# Side-chain swaps in a minibinder for a bacterial methyltransferase

The target is a bacterial type 12 methyltransferase.

Target sequence: MIIHRLIARHLKHRDDAEFYVLQAQDALRWIERQGVAVGPGLRVLDLGCGHGQFGGQFVARGCEVTFGDAVNILHDEFRSQRFVEVNLDTDDYAKLGQQDLVICSNVLEHLAKPRQFLEQAATLLRPGGHLYLSWTNWLSPWGGHDFSPFHYLGARRGVRLWSRLTGRTSDHTVFVNLFPTYIGQVLGWVRELPDLEVRRVAPRYYPEFAFLMKLPLLREFLAWNCALLLVRR

Starting binder: QSPIEQLFDKLFALLQVGEDDDDEKIDKAVDAVADFYLKNLPNGLSDLELAYAISLAVAQDAKDDGDDAYAFGKEVVAAEYYLGEQ

Predicted structure:
């Protein structure tokens, strides 16, 4: 019942800036429920920050926030915060450690080298620090972003059909700036990384159904967006 | 044969053209689907019915390749789209 309402809501509210703020607020509350003390004294790095909506929630809680992205497009209200230009696929950004929390929301599926990112992200954390990740799962109804659900037909067949039907050109090109990303794959990489441990994994939009993440094949289709909280050993 | 069944057949035929085939073969199959869909759009196919047909065609293609687990996953997605019509 809830799942079909979320599908309809996504069809109507894609690209709604207010929706992104609500997602960020929900994610912050979810992080707090896992035991992270969000407030003054917490050092936060927002990687792939975009306009700063996610990191901005932590600014509002009195955290010390640094924003990182390839291009500074922060909303004006966040431009007084530290900004660092960083390319997550090519740069050595380990010098940005020692963070209490690194947040990286809806970035992972856009990285050409996501495993290398995870390895470097571990170095950004103090021991006992947390890494929050979220991404849209490729096999979910929204894995193709603006050309969903045509992504199920493949990167060439699907995108071309979508373009032919809509007269539009996608902002995303598969294997250039959008890479099929799977929950099982990411969890497998983390299992092989000695410095990171999974604290919690859940469907971002319905975290009360975290038991779905124990279902290897079904989680890929049912968790539209995966929220993953990691801790540095 | 209903419009959604014909759409399914054309989507399934598109899936038989490989992602690594030349552009002419891909574009021809894409145009066959698009021309049919656009010609029959006034007959009441919704965006969710299109998503449903895509999911079922991919599921059938996966079954034909022996990937029953992936096919089952796509059938679950098809059910999600179907329920979303309500």

All structures and effects on binding here are computed predictions, not measurements.

## 1. Would V58I with G73F bind better or worse than the starting design?

Worse, by prediction. In the binder's third helix, I58 meets target Y152 as valine did. In the fourth, F73 rests against target F221, which glycine only grazed. But the binder shifts, losing its A51 contact with target P149 and its Y70 contacts with L139 and F221. The added bulk may not fit.

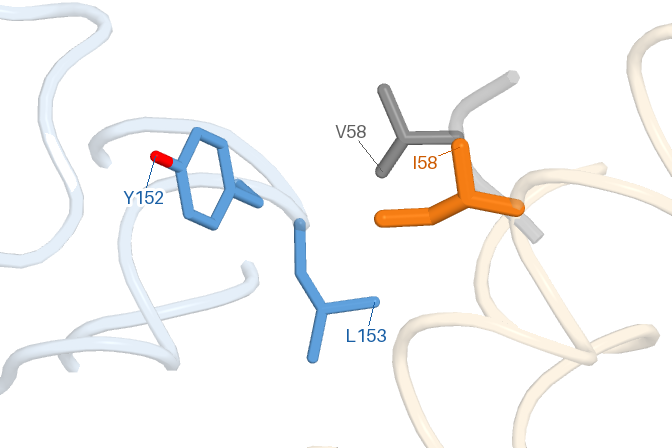
V58I beside target Y152 and L153, with the old side chain gray, the new one orange and target residues blue. These views use one predicted model apiece and draw its polar contacts as dashes; some don't hold up in repeat predictions, and the text doesn't count them.

## 2. Does V30I with A34K outperform the current lead?

No, it is predicted to underperform badly. Both swaps lie in helix 2. I30 adds target R164 to its R160 and L161 contacts, K34 reaches R164 and L165, and binder I26 loses its packing. A positive lysine among the target's arginines is a plausible culprit, though neither swap is tested alone.

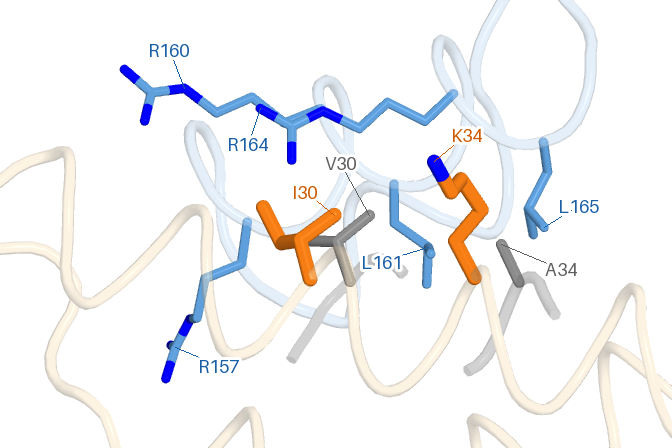
V30I and A34K with target R157, R160, L161, R164 and L165.

## 3. How do E19D and D23S affect complex formation?

They are predicted to leave it essentially unaffected. In the binder's first loop, the shorter D19 keeps glutamate's hydrogen bonds to the backbone of target A155, R156 and R157, and its salt bridge to R157. In helix 2, S23 trades salt bridges to R156 and R160 for a hydrogen bond to R156, suggesting that this charge is dispensable.

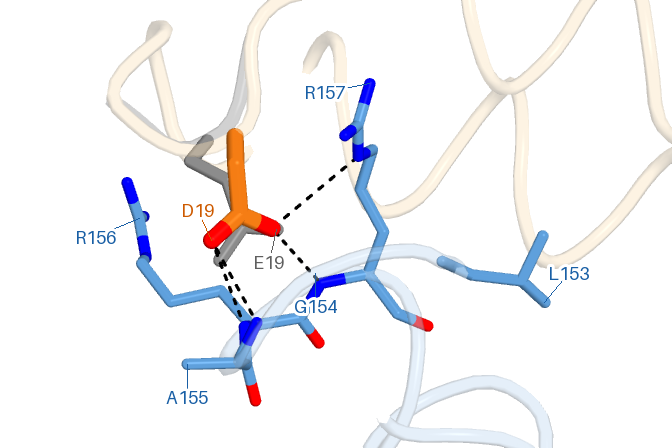
E19D beside target L153 through R157.

## 4. True or false: would E80L boost affinity?

True, predicted affinity goes up. This helix 4 residue moves from target I3 to I7, and binder V76 gains a contact with target L218. Leucine probably suits this greasy patch better than a carboxylate, which is costly to pull out of water. The variant becomes the current lead.

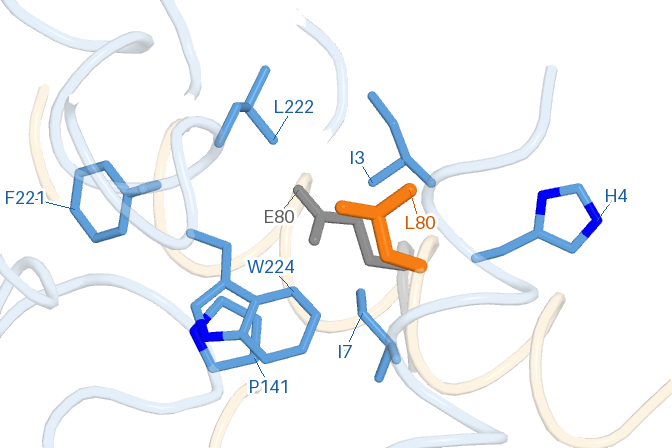
E80L among target I3, H4, I7, P141, F221, L222 and W224.

## 5. Are D21A, K74M and L83E likely to make the binder stickier?

Yes, the model expects it to be stickier. Loop residue A21 keeps its backbone hydrogen bond to target R156, which needs no particular side chain. In helix 4, M74 lies against target Y152 and F221 as lysine did, while E83 gives up leucine's contact with H4. Removing a charge beside two aromatic rings may explain the gain, but no swap is isolated. All three carry forward.

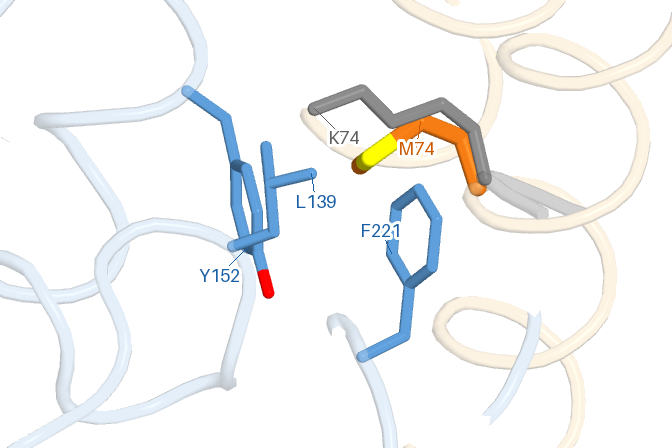
K74M with target L139, Y152 and F221.

## 6. Is the D31L variant a stronger or weaker binder than the current lead?

Neither; it is predicted to bind equivalently. In helix 2, a salt bridge to target R164 gives way to leucine packing against the same arginine. The new contact may offset the loss, or the bridge may be worth little.

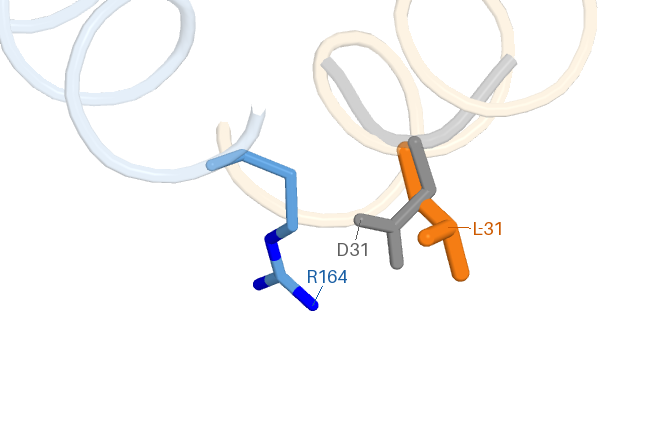
D31L beside target R164.

## 7. Would D31Q, Y70L and V77W together bind better or worse?

Far worse than the current lead, the model predicts. Q31 hydrogen-bonds to target R164 in place of the salt bridge. In helix 4, L70 keeps target F221 but loses L139, while W77 adds P141 and a hydrogen bond to Y152. Binder F72 loses target L218. Since position 31 tolerates leucine, suspicion falls on the smaller residue at 70 or the much larger one at 77.

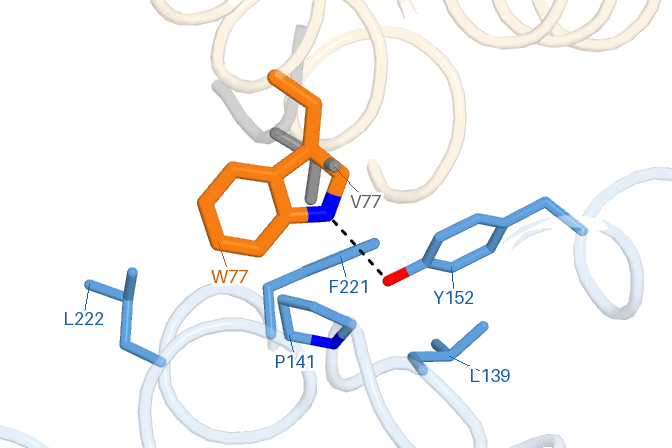
V77W with target L139, P141, Y152, F221 and L222.

## 8. Does I54V outperform the current lead?

No, they are predicted to perform alike. In helix 3, valine still reaches target F150 and L153, so isoleucine's extra methyl group seems unnecessary.

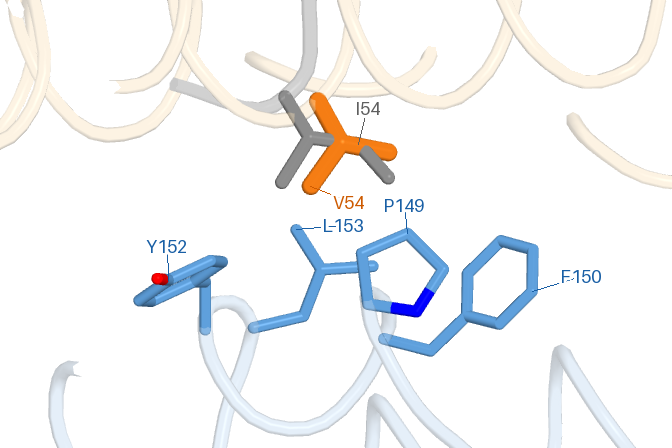
I54V with target P149, F150, Y152 and L153.

## 9. What does V30L do to complex formation?

It is predicted to make little difference. Leucine touches target R157, R160, L161 and R164, but binder I26 loses R156 and R157, and A34 loses L165. The larger side chain seems merely to redistribute helix 2's contacts. This tolerance also points toward A34K as the problem in variant 2.

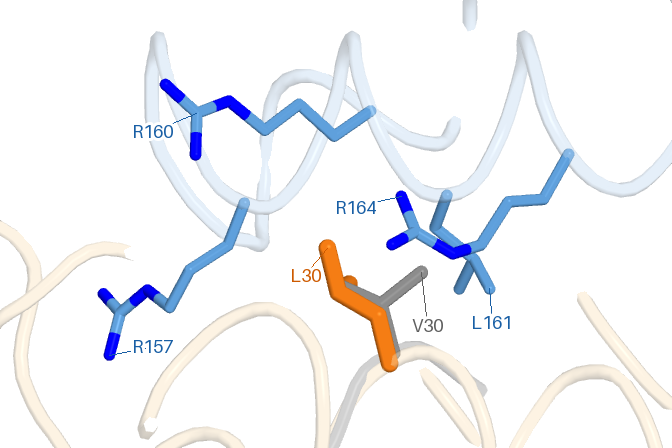
V30L among target R157, R160, L161 and R164.

## 10. True or false: would G18D, E19D and L38N boost affinity?

False; predicted affinity stays level. In the loop, D18 only brushes target R157, as glycine did, and D19 preserves glutamate's bonds. In helix 2, polar N38 largely gives up leucine's contact with target L165, which appears to be expendable.

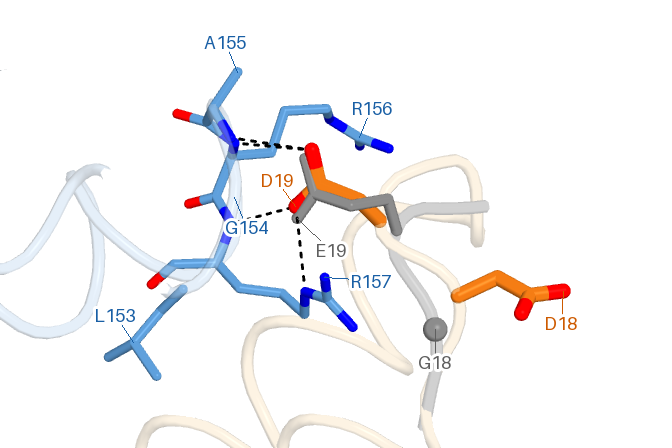
E19D and G18D beside target L153 through R157.

## 11. Is A34S likely to make the binder stickier?

No, predicted binding is about unchanged. Alanine sits against target R164 and L165, whereas serine only skims them and L161. Binder D27 gains a salt bridge to R164. A small, uncharged residue seems sufficient at this helix 2 position.

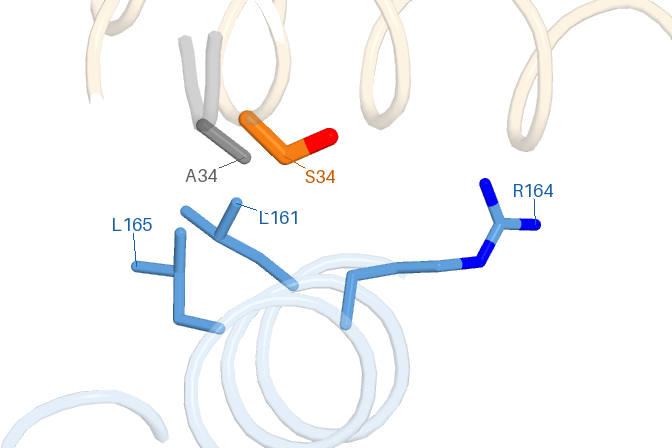
A34S with target L161, R164 and L165.

## 12. Do E19D and D47E give a stronger binder or a weaker one?

Neither; the prediction matches the current lead. D19 again holds the loop's bonds. In helix 3, E47 just reaches target L11, where aspartate had no lasting contact. Binder L48 and Y81 gain contacts with target L11 and I7, with no apparent benefit.

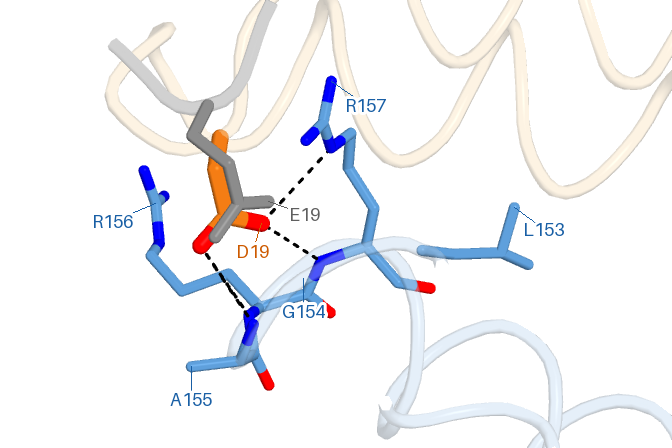
E19D with target L153, G154, A155, R156 and R157.

## 13. Would E19D with A69E bind better or worse than the current lead?

Neither; predicted binding is about the same. D19 keeps its network, and E69 in helix 4 leans on target L217 as alanine did. Perhaps its carbon stem makes the contact while the charge stays in water.

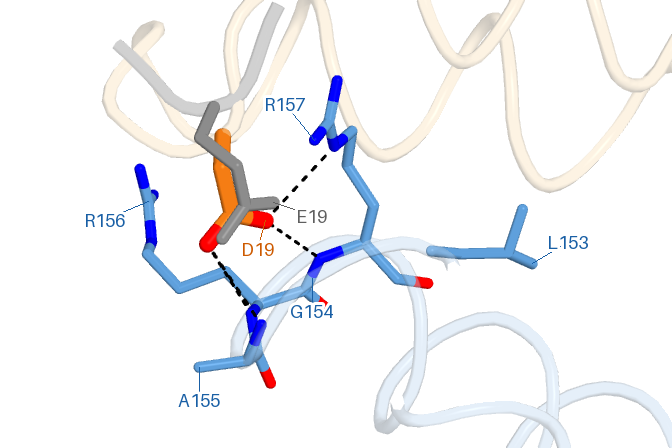
E19D next to target residues L153 to R157.

## 14. Does P3L with G84A outperform the current lead?

Yes, it is predicted to outperform. Neither position, in helices 1 and 4, holds a lasting contact with the target before or after, so contacts do not explain the gain. Leucine and alanine generally favor helices and might steady the binder's ends. Both swaps carry forward.

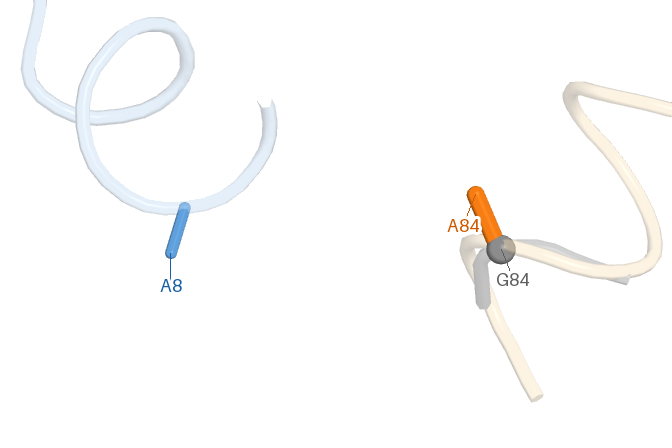
G84A with target A8.

## 15. How does L11R affect complex formation?

It is predicted to disfavor it strongly. In helix 1, the binder's L11 rests on target L153, whereas arginine hardly engages L153 or L161. Helix 2 loses some contacts too, despite gains elsewhere. The swap probably replaces useful hydrophobic packing with a charge unwelcome near the target's arginines.

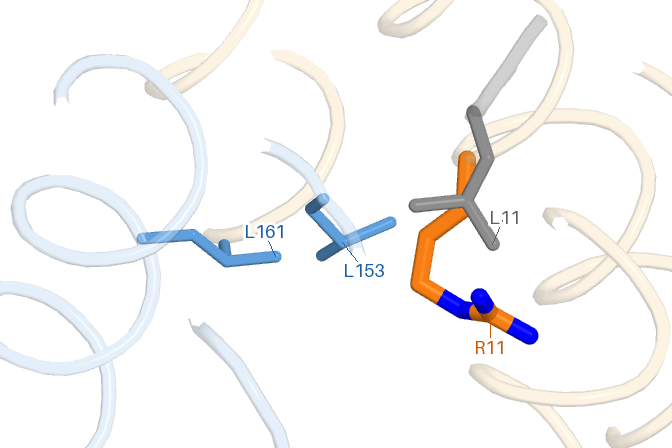
L11R with target L153 and L161.

## What does this target want from a binder?

The best design is variant 14, carrying P3L, D21A, K74M, E80L, L83E and G84A. It is predicted to bind far better than the start, with a confidently modelled interface.

Final binder: QSLIEQLFDKLFALLQVGEDADDEKIDKAVDAVADFYLKNLPNGLSDLELAYAISLAVAQDAKDDGDDAYAFGMEVVAALYYEAEQ

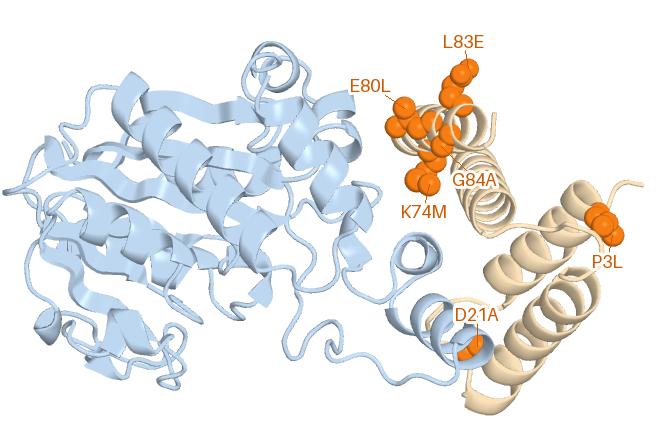
The final complex, with the target pale blue, the binder pale orange and side chains that differ from the start as orange spheres.

The predictions favor hydrophobic cover for the target's P149 to L153 stretch, supplied by binder L11, L15, L50, A51, I54 and V58. Binder Y70, F72, M74, V76 and V77 similarly cover the patch around target L218, F221 and L222. Leucine beats glutamate at binder position 80, although its contact does not persist in the final model.

The target's arginines pair with acidic residues. Either glutamate or aspartate at binder position 19 anchors the loop to target A155 through R157. Binder D23, D27, D31 and D35 form salt bridges to R156, R160 and R164, though variants lacking the charge at 23 or 31 hold level.

The predictions argue against arginine at binder position 11. Less certainly, because those swaps came in combinations, they also disfavor lysine at 34, shrinking Y70, and large aromatics at 73 or 77. Matching the target's charge and shape appears to matter more than adding contacts.